# Side-chain swaps in a nanobody against a TonB C-terminal domain-containing protein

The target was a TonB C-terminal domain-containing protein from a Betaproteobacteria bacterium.

Target sequence: MAPAPKPAPPPQAVKPAPPAEPVNPLKSMARDAKEYRKDAARHLYNKYPDKVFAGKLPPMLKAVGVIDVVVGPNGQVLELIWARPPRHVPEVMRDIEAMIRQAGPFPAPVNLRRVTYTETWLWHKSGQFQLDTLTEGQN

Starting nanobody, numbered sequentially along the chain: QVQLQESGGGLVQAGGSLRLSCAASGSLINADFSGWYRQAPGKQRELVAVILKRMIAYADSVKGRFTISRDNAKNTVYLQMDSLRPEDTAVYYCNAFFMDGGKYEYWGQGTQVTVSS

Modelled complex:
Amino acid sequence: MAPAPKPAPPPQAVKPAPPAEPVNPLKSMARDAKEYRKDAARHLYNKYPDKVFAGKLPPMLKAVGVIDVVVGPNGQVLELIWARPPRHVPEVMRDIEAMIRQAGPFPAPVNLRRVTYTETWLWHKSGQFQLDTLTEGQN
Amino acid sequence: QVQLQESGGGLVQAGGSLRLSCAASGSLINADFSGWYRQAPGKQRELVAVILKRMIAYADSVKGRFTISRDNAKNTVYLQMDSLRPEDTAVYYCNAFFMDGGKYEYWGQGTQVTVSS
């Protein structure tokens, strides 16, 4: 019986010290939620450059929603709360939630310890988005 | 508290026009969203058109046929509906959302639009 071309990796040895939840090395020096919103929005753009709609948005959008991201002292995503859900497109809601969780940790809010990042997502039918905080406006 | 009241609905033949109005009991100038949704029988409420502070958004299904506007002096949001089709038949709801002071969302009672062949 010939072995597989690439065998599975060997069993991992006794693991090293347990990892703490990841800490985002970037820190936000924001002194209030309004300032933090800019840092958090740029963080999302840096995580998803290929999903950001380039340039000014057309007047037709698939979804517009407002979500609160509760960010802990180490930038961890503690909770997602829809302030204004785009209920007609539950698949977009799931995509936004997944993208936010996968972008964690966010920049640590060193002056706030804990902050709620409220953001409006402007979702184009292509699956690309802009955030209201950083939008380039509209044609 | 803001109260929203729609008017201007009714029966119209396909290809016709209607103008919906949504009068607000208070100022809409600071609304983060104001606009219109609709709900056909047995369907979920869907976006039609909204004014955000820096942009206007439309559902793809009303592309080029509907125009939203807002008169802040009259605290009124309008929806001009042209080239109406039977599939536009729905209850149309006015909506406003304010982020400041507690993230409040307000809805009107709805106005029926019926488009006949």

Every structure and outcome here was predicted by computer, and nothing was measured in a laboratory.

## CDR3 and CDR2

Design 1 combined N95Q and K103H in CDR3. The binder's Asn95 had hydrogen-bonded to target Arg84, and its Lys103 had rested against target Asp68 and Ala83. When these swaps entered the template (the best design so far), predicted binding declined sharply. The complex could not be modelled reliably, so neither swap could be singled out.

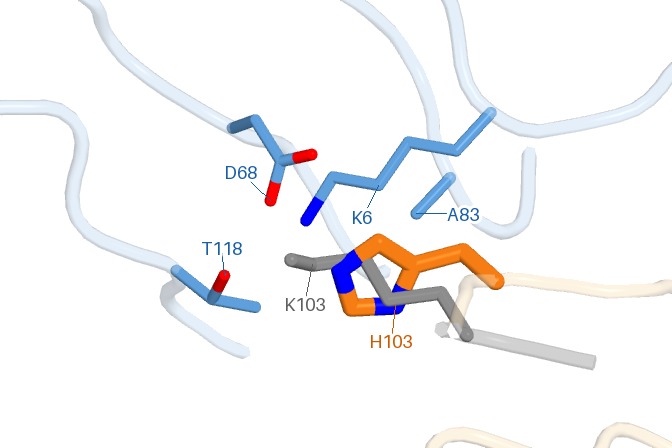
K103H near target Asp68 and Ala83, with the old side chain gray, the new one orange and target residues blue. Here and below, any dashes link polar atoms that lie close in one sampled model; only those that persist from model to model count as bonds in the text.

Design 2 made the swap M55T in CDR2, where Met55 had lain against target Leu57, Leu122, Thr135, Gly137 and Gln138. The model suggested that this variant bound less strongly than the template. Its placement was uncertain, but a short, branched threonine probably could not span the surface that methionine had covered.

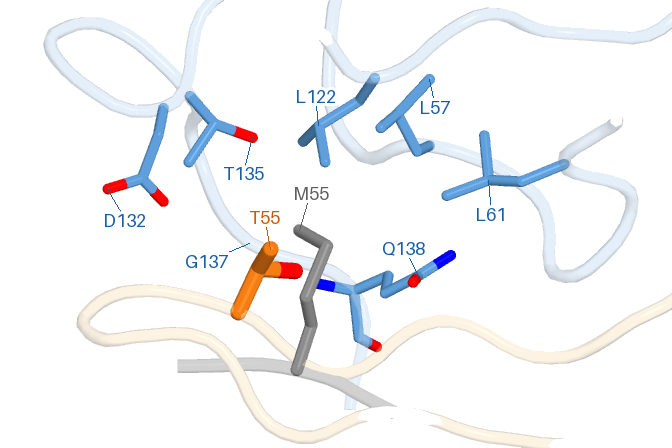
M55T near target Leu57, Leu122, Thr135 and Gln138.

Design 3 paired I56V with K103G. The binder's Ile56 had made a backbone hydrogen bond to target Gln138, while Lys103 had touched target Asp68 and Ala83. The variant was expected to show weaker binding than the template. No dependable structure emerged. Valine retained the backbone groups, whereas glycine removed a whole contacting side chain, making K103G a plausible but unproven cause.

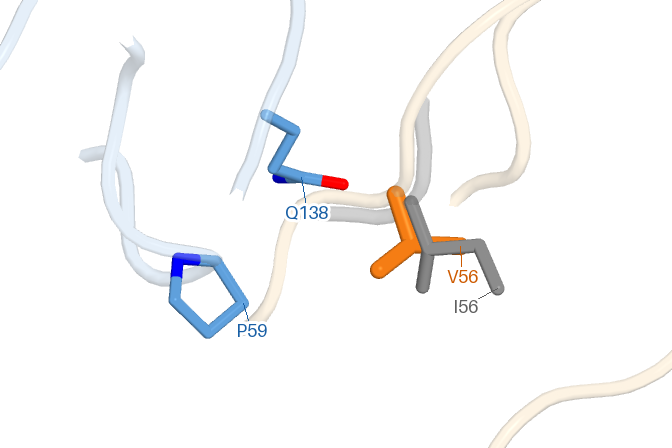
I56V near target Pro59 and Gln138.

Design 4 carried N95Y alone, replacing the asparagine that had hydrogen-bonded to target Arg84. With this swap, the binder ended up with far worse predicted binding. The model settled on no clear arrangement, perhaps because an aromatic ring was too bulky for the space beside the arginine.

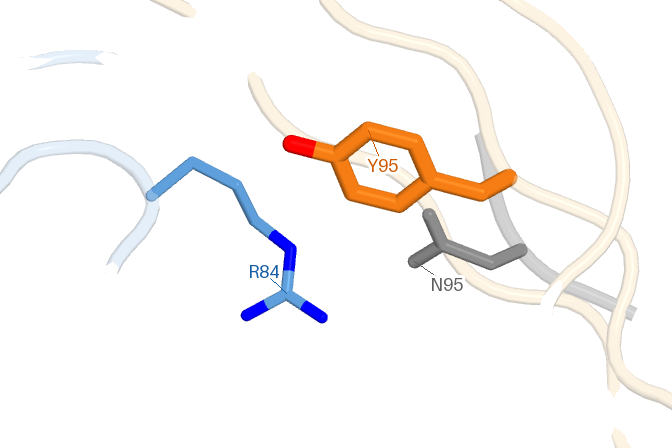
N95Y beside target Arg84.

Design 5 joined K103Y and E105D. The binder's Lys103 had leaned on target Asp68 and Ala83, and Glu105 had formed a salt bridge with target Arg84. When both swaps were introduced, predicted binding improved, and this became the template. Tyr103 kept both contacts and added a hydrogen bond to Asp68, while the shorter Asp105 preserved the salt bridge. A ring tipped with a hydroxyl seemed to suit this partly polar patch, although either swap could have contributed.

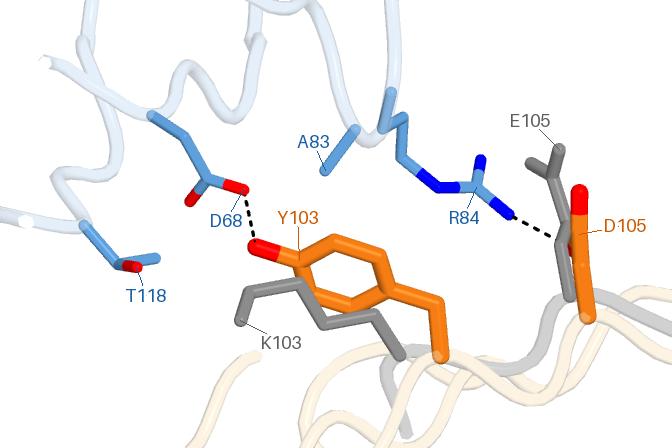
K103Y and E105D near target Asp68, Ala83 and Arg84.

Design 6 altered two partners of target Arg84 through N95S and D105L. Asn95 had supplied a hydrogen bond and Asp105 a salt bridge. In the prediction, the variant bound far less strongly than the template. Its contacts could not be read with confidence, but leucine could not pair with a charge, and serine may have been too short to reach.

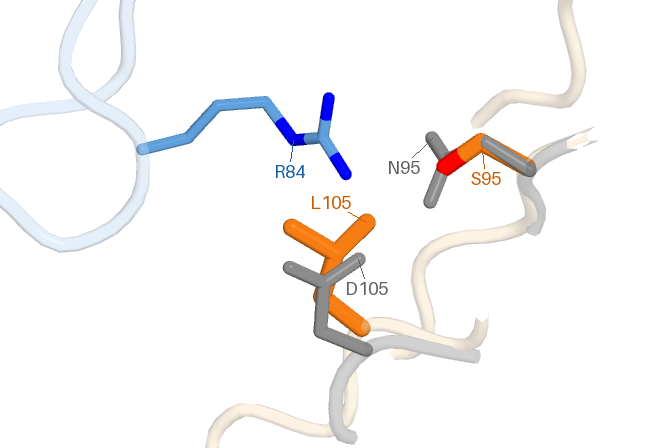
D105L and N95S near target Arg84, overlaid on the earlier design's pose.

## Position 55 and the partners of target Arg84

Design 7 introduced M55R. In the template, Met55 had touched target Leu57, Leu122 and Gln138. The variant was predicted to show weaker binding. Arg55 kept the two leucine contacts, exchanged Gln138 for Thr135 and hydrogen-bonded to target Gln130. These contacts did not explain the decline, which showed that an extra hydrogen bond need not bring a gain.

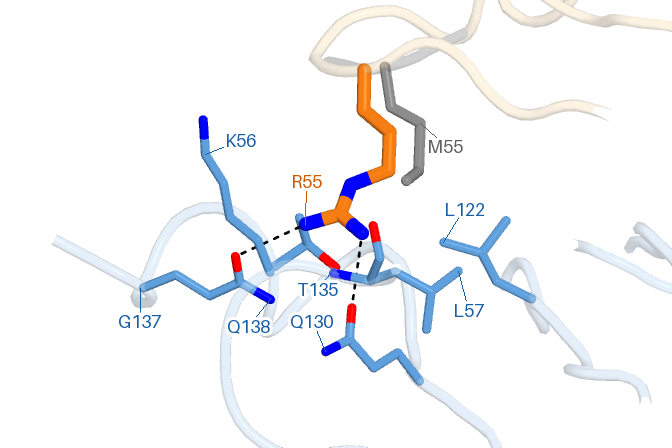
M55R near target Leu57, Leu122, Gln130 and Thr135.

Design 8 combined M55R with N95D, replacing the same methionine and the asparagine hydrogen-bonded to target Arg84. With this pair, the binder ended up binding better in the model, and both swaps passed into the template. Asp95 formed a salt bridge with Arg84, and Arg55 lay against target Leu122 and Thr135. The binder's Leu47 gained contacts with target Leu61, Lys62 and Ala63, while backbone hydrogen bonds from Ile56 to target Gln138 and Tyr58 to target Pro59 disappeared. Since M55R alone had done worse, the gain pointed to N95D, which probably supplied a complementary charge without added bulk.

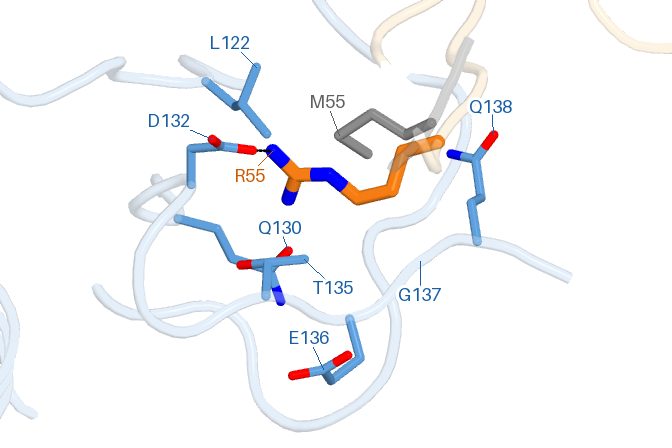
M55R near target Leu122, Gln130 and Thr135.

Design 9 brought together R55Y and G101D. The binder's Arg55 had touched target Leu122 and Thr135, whereas Gly101 in CDR3 had no lasting contact. When these swaps were made, computed binding fell steeply. No trustworthy complex resulted. A rigid ring might have fitted poorly at 55, or losing glycine might have strained the loop.

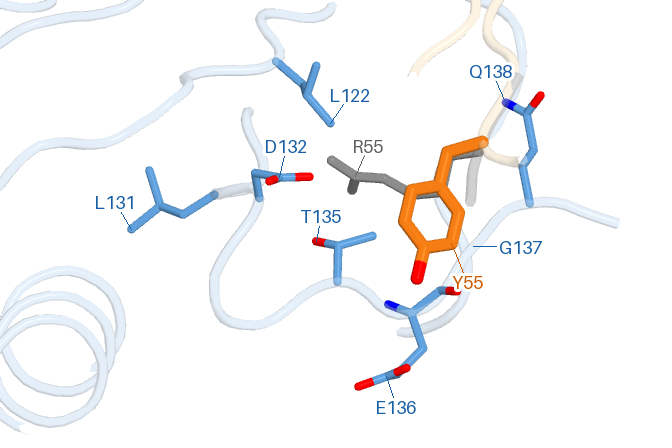
R55Y near target Leu122 and Thr135, overlaid on the earlier design's pose.

Design 10 carried D95N and Y103R. Asp95 had paired with target Arg84, and Tyr103 had covered target Asp68 and Ala83, hydrogen-bonding to the former. The variant appeared in the model to bind much less strongly than the template. Asn95 made only a hydrogen bond to Arg84, and the binder's Val50 lost target Val64. Arg103 touched Ala83 and formed a salt bridge with Asp68, which apparently did not make up for losing the charge at 95 and the ring at 103.

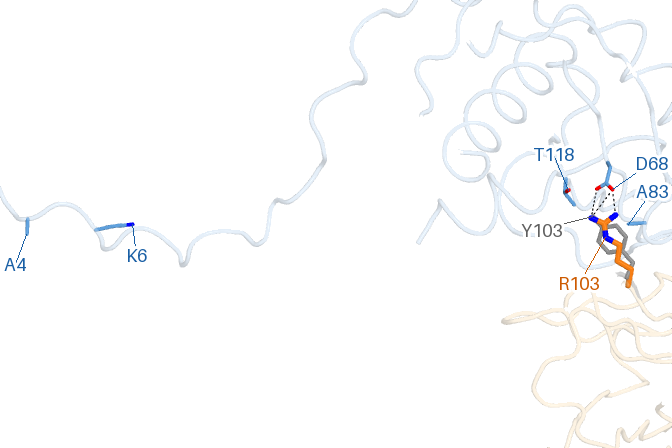
Y103R near target Asp68 and Ala83.

Design 11 combined I56T and G102R. The binder's Ile56 by then had no persistent contact, and Gly102 had only grazed target Lys6. The expectation for this variant was weaker binding than the template's. Neither new residue engaged the target consistently, and the binder's Met99 lost its contact with target Val66. The effect may have been indirect, through the shape of a loop.

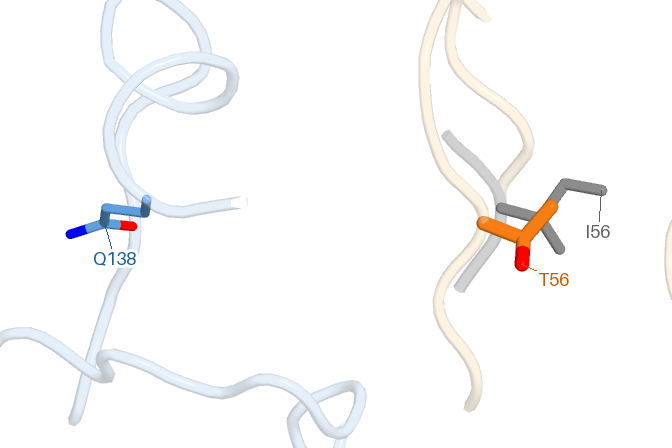
I56T near target Gln138.

Design 12 paired I56T, at that same unengaged position, with D95R, which replaced a salt-bridge partner of target Arg84. As for this pair, predicted binding ended up far worse. The model could not place the binder with confidence. A long, positive side chain facing another arginine probably caused repulsion and crowding, though I56T may have added to the loss.

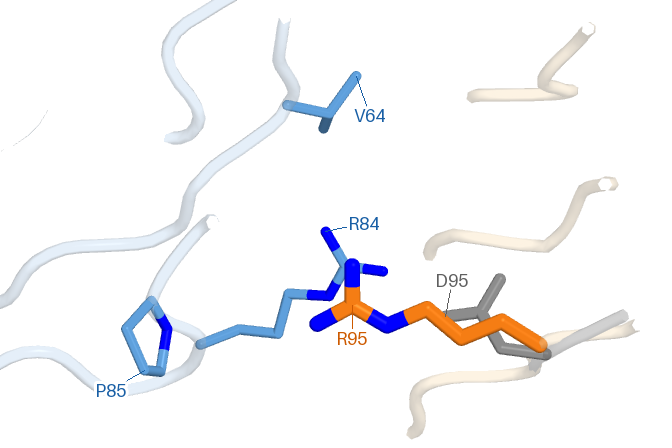
D95R near target Val64 and Arg84, overlaid on the earlier design's pose.

## CDR1 and the neighboring loops

Design 13 made the single swap D32H in CDR1, where Asp32 had no stable contact with the target. When it was introduced, modelled binding improved, and the variant became the template. His32 hydrogen-bonded to target Thr120. Elsewhere the binder's Lys63 gained target Pro58, while Val50 lost target Val64 and Leu52 lost target Leu122. Histidine probably helped by reaching a hydroxyl that aspartate had left unused, and perhaps by removing a negative charge near target Asp132.

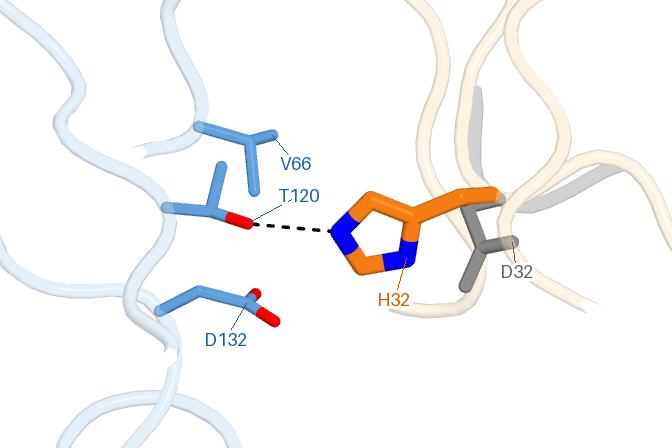
D32H near target Val66, Thr120 and Asp132.

Design 14 restored two starting residues with R55M and Y103K. In this template Arg55 had hydrogen-bonded to target Gln130 and touched Thr135, while Tyr103 had held target Asp68 and Ala83. The prediction was that the variant bound less strongly. Met55 met target Leu57, Leu61, Leu122 and Gln138, and Lys103 formed a salt bridge with Asp68 while touching Ala83 and Thr118.

The binder regained contacts from Tyr58 to target Pro59 and Lys63 to target Met60. However, its Gln44 lost a hydrogen bond to the backbone of target His88, and Leu47 lost target Lys62 and Ala63. A shift away from these framework contacts may have outweighed the local gains.

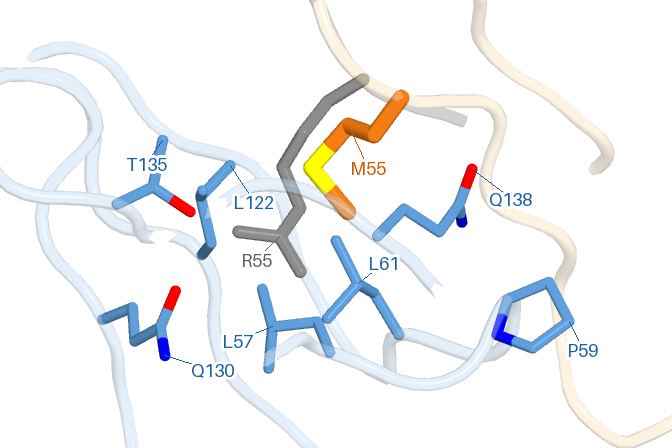
R55M near target Leu57, Leu61, Leu122 and Gln130.

Design 15 changed CDR2 with V50P and L52T. The binder's Val50 had rested on target Leu61, and Leu52 had only brushed target Thr120, Leu122 and Asp132. The variant was expected to show much weaker binding than the template. Its position on the target remained unresolved. Proline, which lacks a backbone NH, could have distorted the strand leading into the loop, but it was not tested alone.

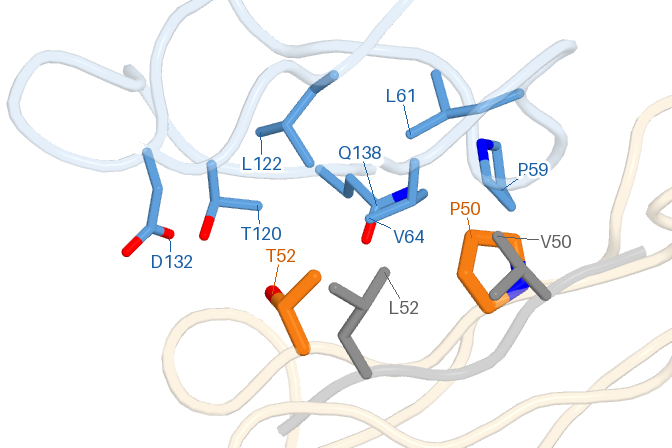
V50P and L52T near target Leu61, Thr120, Leu122 and Asp132.

Design 16 exchanged aromatic residues through F33W and Y103F. The binder's Phe33 had sat against target Val64, Val66 and Arg84, and Tyr103 had contacted target Ala83 and hydrogen-bonded to Asp68. With these swaps, the binder ended up far worse in computed binding. There was no reliable structure to inspect. Tryptophan may have overfilled its site, while phenylalanine lacked the hydroxyl for Asp68.

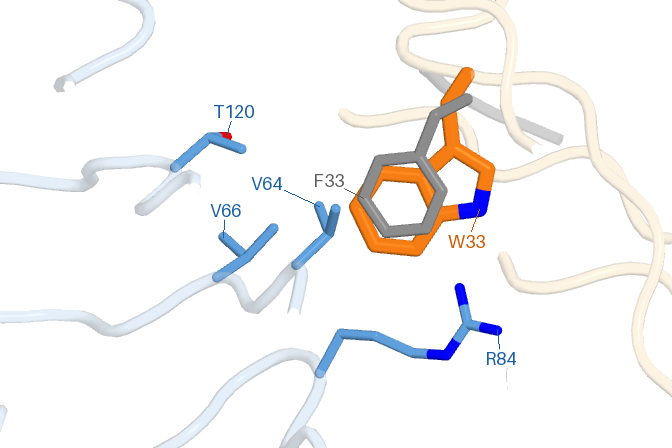
F33W near target Val64, Val66 and Arg84.

Design 17 combined R54G and D95N. The binder's Arg54 had lain against target Glu136, and Asp95 had formed its salt bridge with target Arg84. When both were replaced, predicted binding dropped heavily. Gly54 made no lasting contact, and Asn95 kept only a hydrogen bond. The binder's Phe33 lost target Val66, and both Tyr37 and Gln44 lost target His88. New contacts from Leu52 to target Leu122 and a salt bridge from Lys53 to target Asp132 did not compensate. The result again suggested a need for charge at 95, though Arg54 could also have mattered.

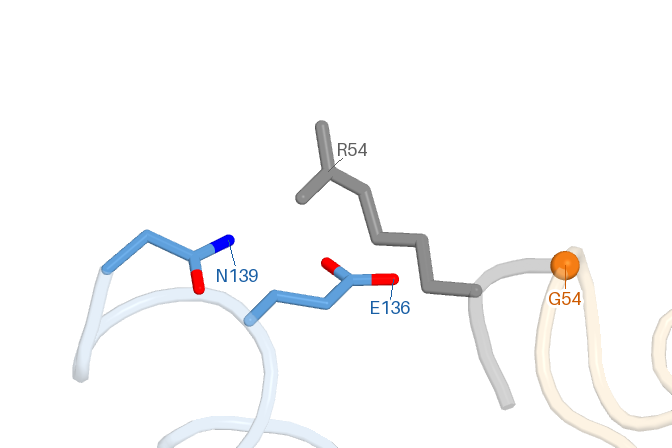
R54G near target Glu136 and Asn139.

Design 18 paired A59V with Y103F. The binder's Ala59 had made glancing contact with target Leu61, and Tyr103 had hydrogen-bonded to target Asp68. The model indicated that this variant bound less strongly than the template. Val59 still only skimmed Leu61, and Phe103 stayed against Asp68 and Ala83 without the hydrogen bond. The binder also lost hydrogen bonds from Arg55 to target Gln130 and Tyr58 to target Leu61, along with Ala57's contact with target Pro59. Either the missing hydroxyl or a disturbed CDR2 could have been responsible.

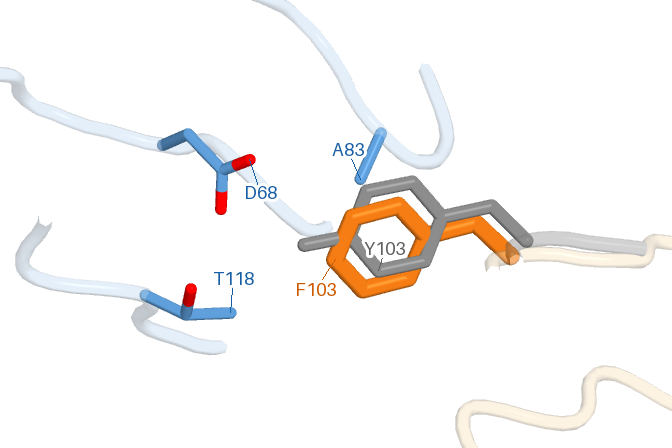
Y103F near target Asp68 and Ala83.

## The whole interface

Design 13 was the best overall, carrying D32H, M55R, N95D, K103Y and E105D. Its interface was modelled with confidence, and its predicted binding was far better than the starting nanobody's.

Final sequence: QVQLQESGGGLVQAGGSLRLSCAASGSLINAHFSGWYRQAPGKQRELVAVILKRRIAYADSVKGRFTISRDNAKNTVYLQMDSLRPEDTAVYYCDAFFMDGGYYDYWGQGTQVTVSS

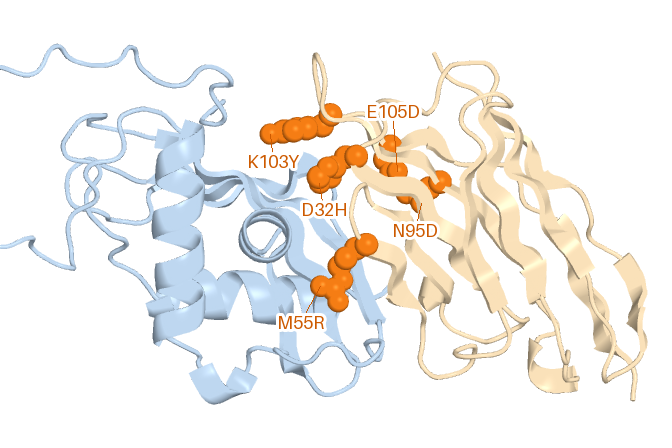
The final complex, with the target pale blue, the binder pale orange and side chains that differ from the start as orange spheres.

The predictions favored surrounding target Arg84 with small acidic residues at binder positions 95 and 105, supported by a hydrogen bond from Tyr37. The binder's Phe33 and Phe97 covered the adjoining nonpolar surface around target Val66. Position 103 did best with tyrosine, offering a ring for target Ala83 and a hydroxyl for Asp68, and position 32 with histidine reaching target Thr120.

Position 55 seemed to need a long, flexible side chain, with arginine favored only alongside Asp95. The binder's Leu47, the backbone of Tyr58 and Asp60 held the target's stretch around Leu61, with Asp60 also pairing with target Lys125.

The predictions disfavored bulk or positive charge at 95 and threonine at 55. On the weaker evidence of paired swaps, they also argued against neutralizing either aspartate, replacing Tyr103, enlarging Phe33, putting proline at 50 or replacing the glycines at 101 and 102.